# Side-chain replacements in an antibody Fv against a flavodoxin-like protein

The target is a flavodoxin-like domain-containing protein from Methanomicrobiales.

Target sequence: MNLTIICASYTGTTYGIAEQIRNACGGEIIEIQSKDLLSRFVAFMARHSPGMNVRDTGSQPDNIDLSESDLVVIGTPVWGGKPVPAIRKALVALTGCRGKRAVIFATCGEKAGTTLQVLEKDLAAKGMIITGQFSLSKKEIEDGTLVAALIAKVQEEADKA

Starting Fv, with heavy and light chains each numbered sequentially: VH: QVQLVQSGAEVKKPGASVKVSCKAFGYTFTNFTLHWVRQAPGQGLEWVGWIDPKNGKTNYAQKFQGRVTMTRDTSISTAYMELSRLRSDDTAVYYCARGFINGTGLGIWGQGTMVTVSS VL: DIQMTQSPSSVSASVGDRVTIACRASESVSKFLNWYQQRPGKAPQLLIYAADVLRSGVPSRFSGSGSGTDFTLTINSLQPEDFATYYCQQSSRDPYTFGGGTKLEIK

Modelled complex:
Amino acid sequence: MNLTIICASYTGTTYGIAEQIRNACGGEIIEIQSKDLLSRFVAFMARHSPGMNVRDTGSQPDNIDLSESDLVVIGTPVWGGKPVPAIRKALVALTGCRGKRAVIFATCGEKAGTTLQVLEKDLAAKGMIITGQFSLSKKEIEDGTLVAALIAKVQEEADKA
Amino acid sequence: QVQLVQSGAEVKKPGASVKVSCKAFGYTFTNFTLHWVRQAPGQGLEWVGWIDPKNGKTNYAQKFQGRVTMTRDTSISTAYMELSRLRSDDTAVYYCARGFINGTGLGIWGQGTMVTVSS
Amino acid sequence: DIQMTQSPSSVSASVGDRVTIACRASESVSKFLNWYQQRPGKAPQLLIYAADVLRSGVPSRFSGSGSGTDFTLTINSLQPEDFATYYCQQSSRDPYTFGGGTKLEIK
Repeated sequence: MNLTIICASYTGTTYGIAEQIRNACGGEIIEIQSKDLLSRFVAFMARHSPGMNVRDTGSQPDNIDLSESDLVVIGTPVWGGKPVPAIRKALVALTGCRGKRAVIFATCGEKAGTTLQVLEKDLAAKGMIITGQFSLSKKEIEDGTLVAALIAKVQEEADKA
Repeated sequence: QVQLVQSGAEVKKPGASVKVSCKAFGYTFTNFTLHWVRQAPGQGLEWVGWIDPKNGKTNYAQKFQGRVTMTRDTSISTAYMELSRLRSDDTAVYYCARGFINGTGLGIWGQGTMVTVSS
Repeated sequence: DIQMTQSPSSVSASVGDRVTIACRASESVSKFLNWYQQRPGKAPQLLIYAADVLRSGVPSRFSGSGSGTDFTLTINSLQPEDFATYYCQQSSRDPYTFGGGTKLEIK
């Protein structure tokens, strides 16, 4: 059972959830970060939350081949009610993904907007099957109930041969 | 495929002990807690406790403290529940079930082991 | 310990009926509430976890709702295979505790 977790994360919140999934279910994390979006995010945080640490991985794969993956998890922060653009770009470039199951999640302050709908449409266009989707607000992450439900759904899907 | 397979039915006299086994297949045994739940004939479900196979830590329902011991052997992916000083109201089907993370329930159950306590 | 009160204890219903089963926790369990179906002679099967997340393969006629202390399992348009006993169970903290069960019988 090969689990691949693809996420973007700029404050570490989304990556932290991806780590919890990997710690519980196994698999590999592929982190997506655009240098352009990172620079814009750093400038935004300097104006609105000075001194806040920003996550910089320094890497962006050209494409992601999922031929060896049995299950895929996609996670994104919500920017303007939508997935971060780097995730959408990475999803267009996916290979080896047709017919594969995916669980998706979005991390937000309060509301996810159309983020999960946009991800579902993008992944369906690649021939993937969405088996679970989760909107995770700041309060819901702190509570822990929905993060536990997300991880349980991933494990449920991983238990399928 | 993921499954839990339990040892066979037991008939015991009051005052004896019973040890039920639960062998895990198709997943990494040490990554999940194993719970024990019993059901007396015609009755509801009663949680007995759990064991964490990684470190052997246990937690038991207060009703069973001092009478139940849960152990595991990670080399054969097997958990055990031993119940001592048996009495007739311990007659039940004993299930093992795979736990995971709080809030997610018990998704994988063994087939059950009938333990009958009669004089 | 968190006490789980389940009602009704039994229901007599016909194929095609809608059935609602209630579960109340003695203190908040947030959404750490699970529902199981048990057929005679079989192990329980998890239907719903986290109050409203349907397990894969469970028919969409099953749904769960609630948070905190009050929870509901709903079965729309009952089918013959749905006649079984249903249990709620909290997993917010040890000891895990179950409701007393609801036996769903054919009328």

Nothing here has been measured in an assay; all structures and effects on binding are computed predictions.

## 1. Heavy T104I

Given heavy T104I, the Fv is predicted to bind the target better. Heavy Thr104, in CDR-H3, rests against Ala148 and Ala152 on a target helix, and isoleucine keeps both partners. Alanine side chains offer a hydroxyl no hydrogen bond, so a larger, wholly nonpolar residue probably suits them better. This variant becomes the baseline.

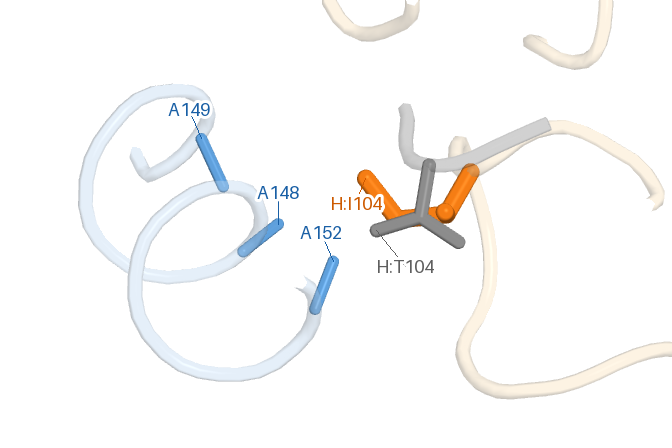
Heavy T104I, with the old side chain gray, the new one orange, and target Ala148, Ala149 and Ala152 blue. Here and below, any dashes link polar atoms that lie close in one sampled model; the text counts only contacts that most of the models share.

## 2. Heavy F32Y and light L54V

Heavy F32Y with light L54V makes for a far worse predicted binder. In the baseline, heavy Phe32 of CDR-H1 lies against target Gln155, and the backbone of light Leu54 in CDR-L2 hydrogen-bonds to target Lys153. The variant cannot be placed reliably on the target, and the effects of the added hydroxyl and the shorter, branched valine cannot be separated. Neither is kept.

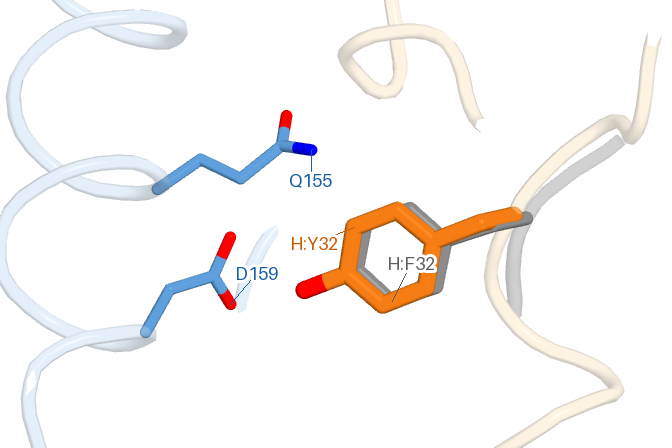
Heavy F32Y beside target Gln155 and Asp159.

## 3. Heavy I101V

Against the baseline, heavy I101V loses on predicted binding. Heavy Ile101 in CDR-H3 touches target Ala148 and Ile151, whereas valine, one carbon smaller, reaches only Ile151. Neighbouring heavy Phe100 also parts from target Ala24. Looser nonpolar packing is the likely cost, and the baseline stands.

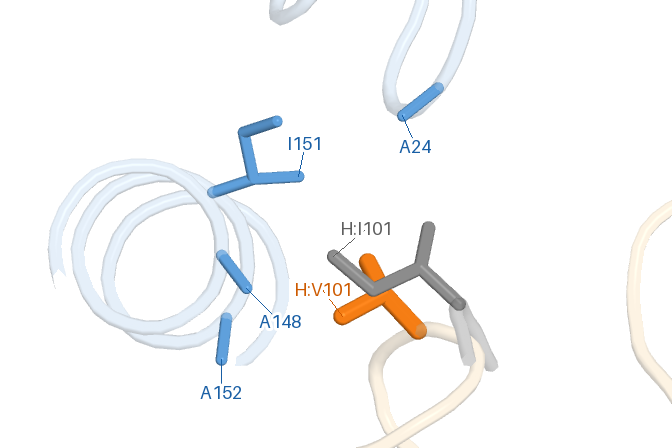
Heavy I101V with target Ala24, Ala148, Ile151 and Ala152.

## 4. Light K31S

If the Fv undergoes light K31S, its complex is expected to form far less readily. Lysine and serine at this CDR-L1 position both touch target Thr145, so the contacts do not explain the drop. Losing a positive charge near target Asp143 may matter, although no salt bridge is seen. Lysine stays.

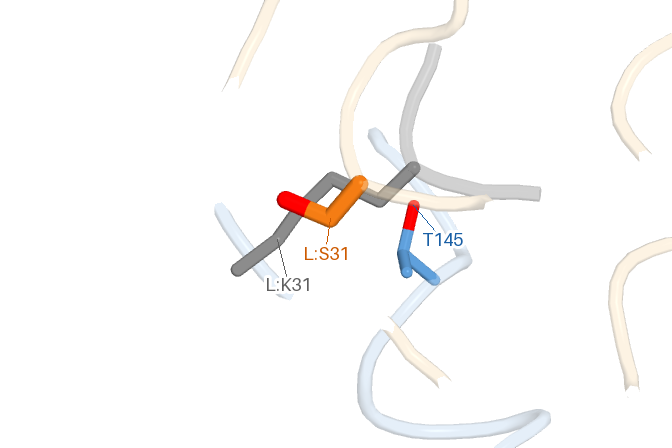
Light K31S beside target Thr145.

## 5. Heavy R98N and light K31E

Together, heavy R98N and light K31E make the modelled binding far worse, and both are dropped. Heavy Arg98 in CDR-H3 forms a salt bridge with target Asp159, which neutral asparagine cannot reproduce. Glutamate reverses the charge of light Lys31, which lies against target Thr145. Either change could weaken attraction to this acidic surface, but the variant yields no dependable structure to confirm it.

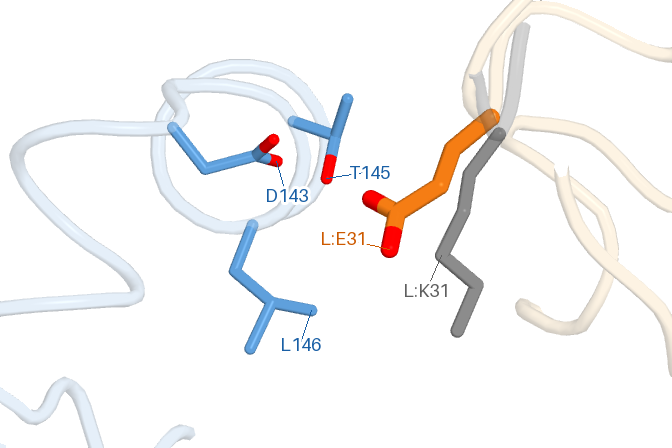
Light K31E laid onto the baseline pose, with target Asp143, Thr145 and Leu146.

## 6. Heavy F32Y and heavy N102M

With heavy F32Y and N102M, the Fv is expected to bind far worse. Heavy Tyr32 meets target Gln155 as phenylalanine does, while heavy Met102 in CDR-H3 gives up asparagine's glancing contact with target Ala148. Heavy Phe100 trades target Ala24 and Ile151 for Glu156, and the backbone of heavy Ile101 gains a hydrogen bond to target Gln155. The lost packing may contribute, but neither replacement can be singled out. The baseline is unchanged.

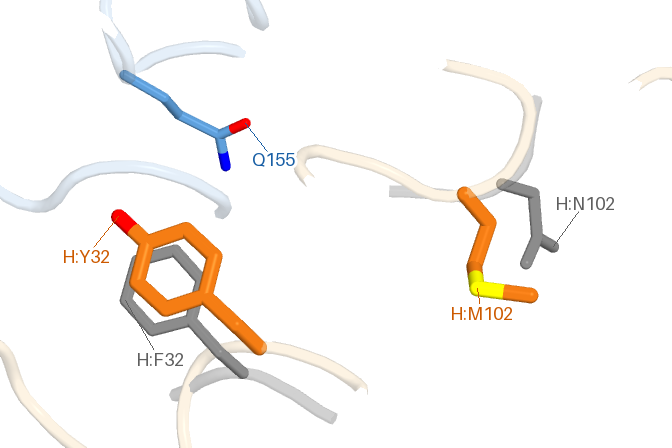
Heavy F32Y and N102M with target Gln155.

## 7. Heavy F100D and light F32M

Heavy F100D with light F32M gives a much poorer predicted binder, whose position on the target is uncertain. In the baseline, heavy Phe100 sits among target Ala24, Ile151, Ala152 and Gln155, and light Phe32 of CDR-L1 covers target Thr145. Burying a carboxylate in the largely nonpolar site of heavy Phe100 should be costly, although the flexible methionine may share the blame. Both are set aside.

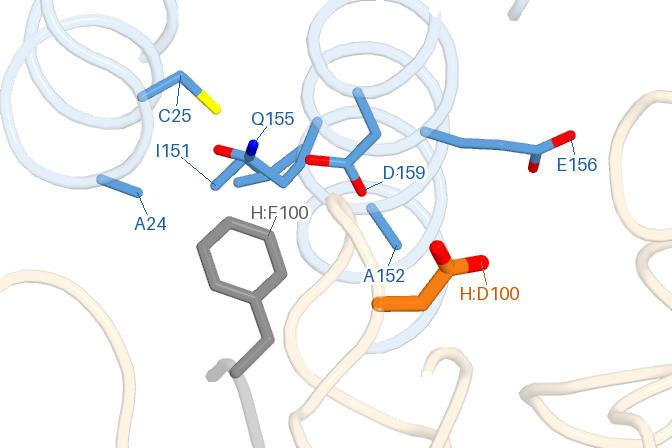
Heavy F100D laid onto the baseline pose, with target Ala24, Cys25, Ile151, Ala152, Gln155, Glu156 and Asp159.

## 8. Heavy I101V and light F32R

Against the baseline, heavy I101V with light F32R wins on predicted binding. Light Arg32 preserves phenylalanine's packing against target Thr145 and adds a hydrogen bond to it. Heavy Val101 now holds both target Ala148 and Ile151, heavy Ile104 gains target Ala149, and heavy Phe100 exchanges target Ala24 and Ile151 for Glu156.

Because heavy I101V alone is unfavourable, the gain points to the arginine, whose long stem and polar tip plausibly suit threonine's methyl and hydroxyl groups. Both replacements enter the baseline.

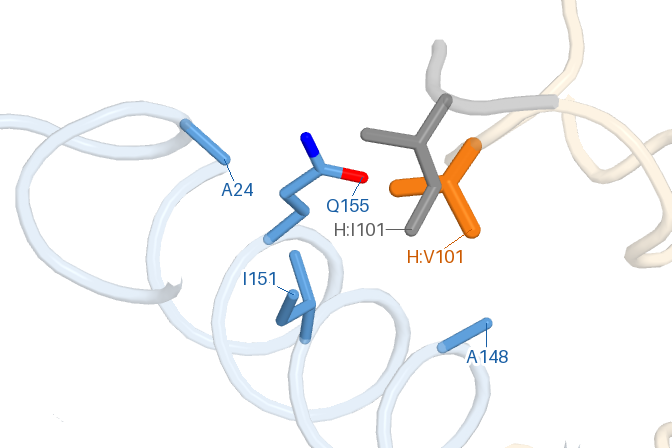
Heavy I101V with target Ala24, Ala148, Ile151 and Gln155.

## 9. Light R32N and light Y49L

After light R32N and Y49L, the complex is predicted to form far less readily, and no reliable arrangement emerges. Light Tyr49, a framework residue, lies across target Ala149, Ala152 and Lys153, hydrogen-bonding to Glu156 and the Lys153 backbone. A leucine side chain cannot make those bonds, and asparagine may be too short to replace arginine at target Thr145. Neither is retained.

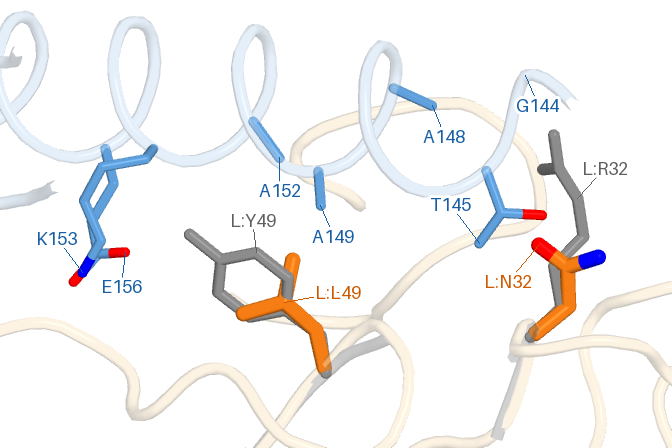
Light Y49L and R32N laid onto the baseline pose, with target Gly144, Thr145, Ala148, Ala149, Ala152, Lys153 and Glu156.

## 10. Light S30D

Light S30D makes the computed binding worse. Light Ser30 in CDR-L1 hydrogen-bonds to target Asp143, whereas aspartate finds no lasting partner, presumably because it cannot donate that bond and repels the like charge. A new hydrogen bond from light Ser56 to target Glu156 does not compensate, and the baseline holds.

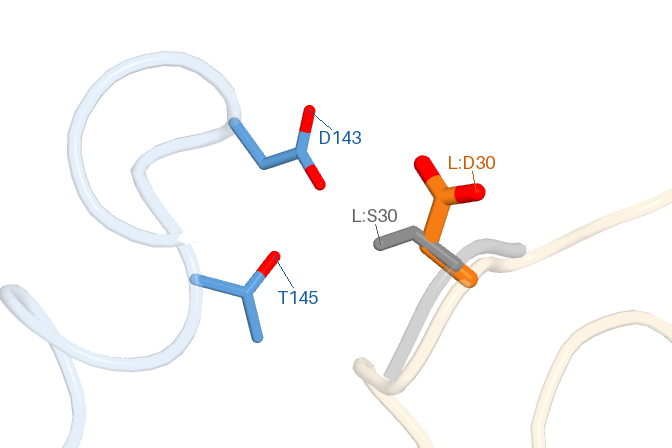
Light S30D with target Asp143 and Thr145.

## 11. Light R32Y

Given light R32Y, the Fv is predicted to bind far worse. Tyrosine still leans on target Thr145, and light Lys31 gains contact there, but arginine's hydrogen bond disappears. As with the original phenylalanine, a rigid ring seems a poor substitute for a flexible, positively charged donor. Arginine remains.

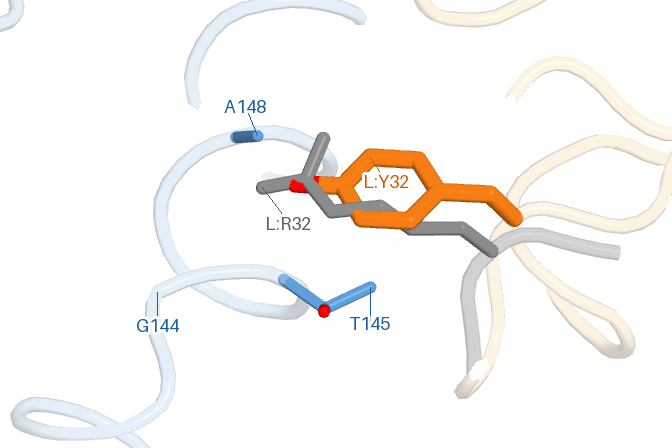
Light R32Y with target Gly144, Thr145 and Ala148.

## 12. Light A50Y

Light A50Y makes for a far worse predicted binder and is not adopted. Light Ala50 in CDR-L2 only grazes target Thr145 and Ala149, but slight contact need not mean spare room. Tyrosine may crowd the interface, though the variant's placement is too uncertain to show a clash.

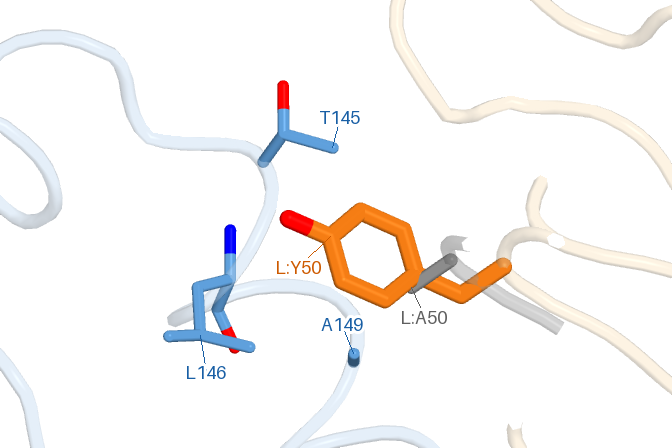
Light A50Y with target Thr145, Leu146 and Ala149.

## 13. Heavy F100S and light R32M

Against the baseline, heavy F100S with light R32M loses heavily on modelled binding. Serine keeps none of the ring's contacts with target Ala152, Gln155 and Glu156, while methionine touches target Thr145 without arginine's hydrogen bond. Heavy Val101 also leaves target Ala148 and Ile151, and heavy Ile104 leaves target Ala149, although heavy Asn102 settles against target Ala148. The ring may help seat the whole loop, but its role is not isolated. Both replacements are discarded.

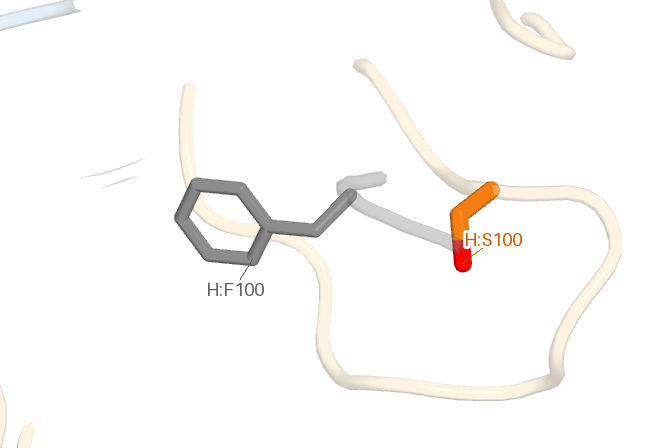
Heavy F100S, with the baseline Fv laid onto the variant's pose and no target residue near enough to draw.

## 14. Heavy F32Y and light Y49W

With heavy F32Y and light Y49W, the complex is expected to form much less readily, so the baseline stays. No trustworthy pose is available. The bulkier tryptophan lacks tyrosine's hydroxyl and may disrupt the bonds to target Lys153 and Glu156. However, heavy F32Y, beside target Gln155, also occurs in variants 2 and 6 and could itself be harmful.

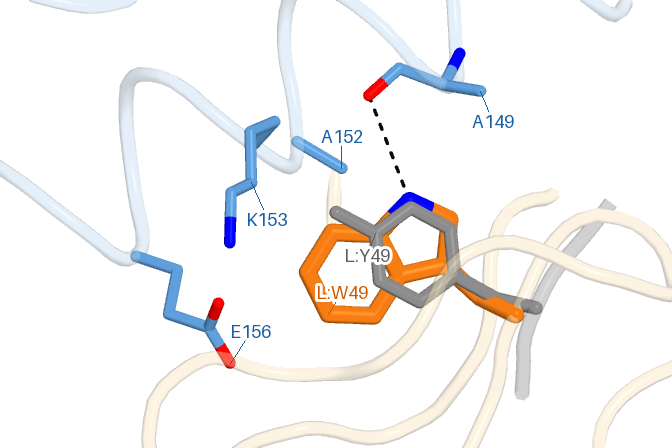
Light Y49W with target Ala149, Ala152, Lys153 and Glu156.

## 15. Heavy L34I and heavy N102K

Heavy L34I and N102K together make the predicted binding better, and both join the baseline. Heavy position 34 in CDR-H1 has no persistent target contact before or after, and heavy Lys102 merely brushes target Ala148, where asparagine has no stable contact. The benefit may be indirect, since heavy Phe100 leaves target Glu156 for the less polar Ala24, Cys25 and Ile151. Altered loop support or the added positive charge could contribute, but neither is tested alone.

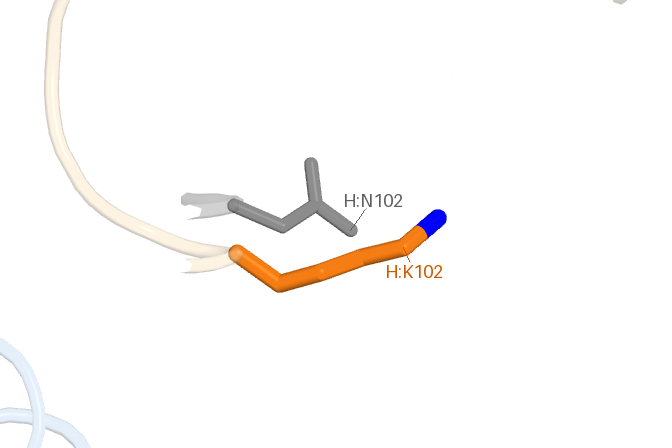
Heavy N102K, with no target residue near enough to draw.

## 16. Light Y49E and light S56V

Given light Y49E and S56V, the Fv is expected to bind far worse. Glutamate loses tyrosine's packing on target Ala149 and Ala152 and its bonds to Lys153 and Glu156. Valine in CDR-L2 loses serine's hydrogen bonds to target Glu156, Glu157 and Lys160, and heavy Val101 slips off target Ile151. Removing two hydroxyls and adding negative charge near the target's glutamates probably undoes this polar network. Neither replacement is kept.

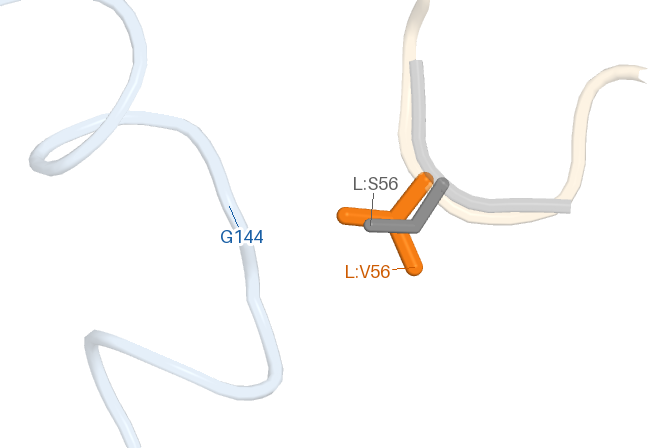
Light S56V, with the baseline Fv laid onto the variant's pose and target Gly144 drawn.

## What the predictions favour

Variant 15 is the best overall and is predicted to bind far better than the starting Fv, with a confidently modelled interface. It carries heavy L34I, I101V, N102K and T104I, and light F32R.

Final sequence: VH: QVQLVQSGAEVKKPGASVKVSCKAFGYTFTNFTIHWVRQAPGQGLEWVGWIDPKNGKTNYAQKFQGRVTMTRDTSISTAYMELSRLRSDDTAVYYCARGFVKGIGLGIWGQGTMVTVSS VL: DIQMTQSPSSVSASVGDRVTIACRASESVSKRLNWYQQRPGKAPQLLIYAADVLRSGVPSRFSGSGSGTDFTLTINSLQPEDFATYYCQQSSRDPYTFGGGTKLEIK

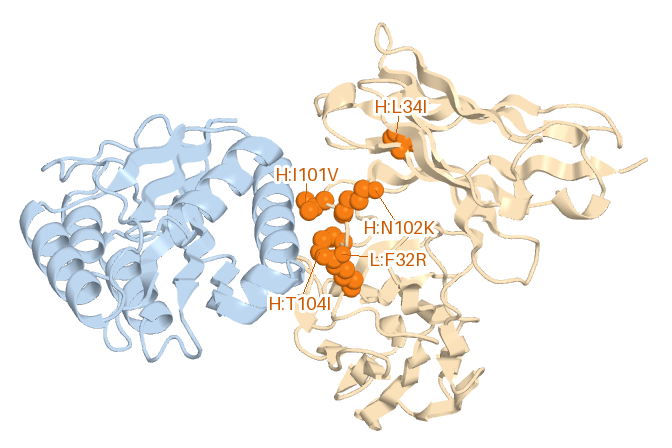
The whole final complex, with the target pale blue, the Fv pale orange and side chains that differ from the start as orange spheres.

The predictions favour nonpolar CDR-H3 side chains against the target's helical face of Ala148, Ala149, Ile151 and Ala152. Heavy Ile104 covers the alanines, and heavy Phe100 extends to target Ala24 and Cys25. Heavy position 101 suits an aliphatic residue, with isoleucine preferred in the only direct comparison. Heavy Ile34 and Lys102 are supported only as a pair.

Around this patch, the favoured partners are hydrogen-bond donors and positive charges. Light Ser30 and Arg32 engage target Asp143 and Thr145, with lysine preferred to serine at light position 31. Light Tyr49 and Ser56 bond to target Glu156 and its neighbours, and heavy Arg98 pairs with target Asp159.

Single replacements argue against aspartate at light position 30 and tyrosine at light positions 32 and 50. Paired replacements caution, less decisively, against tyrosine at heavy position 32, acidic residues at light positions 31 and 49, and giving up the heavy Arg98 charge, the heavy Phe100 ring or the hydroxyls of light Tyr49 and Ser56.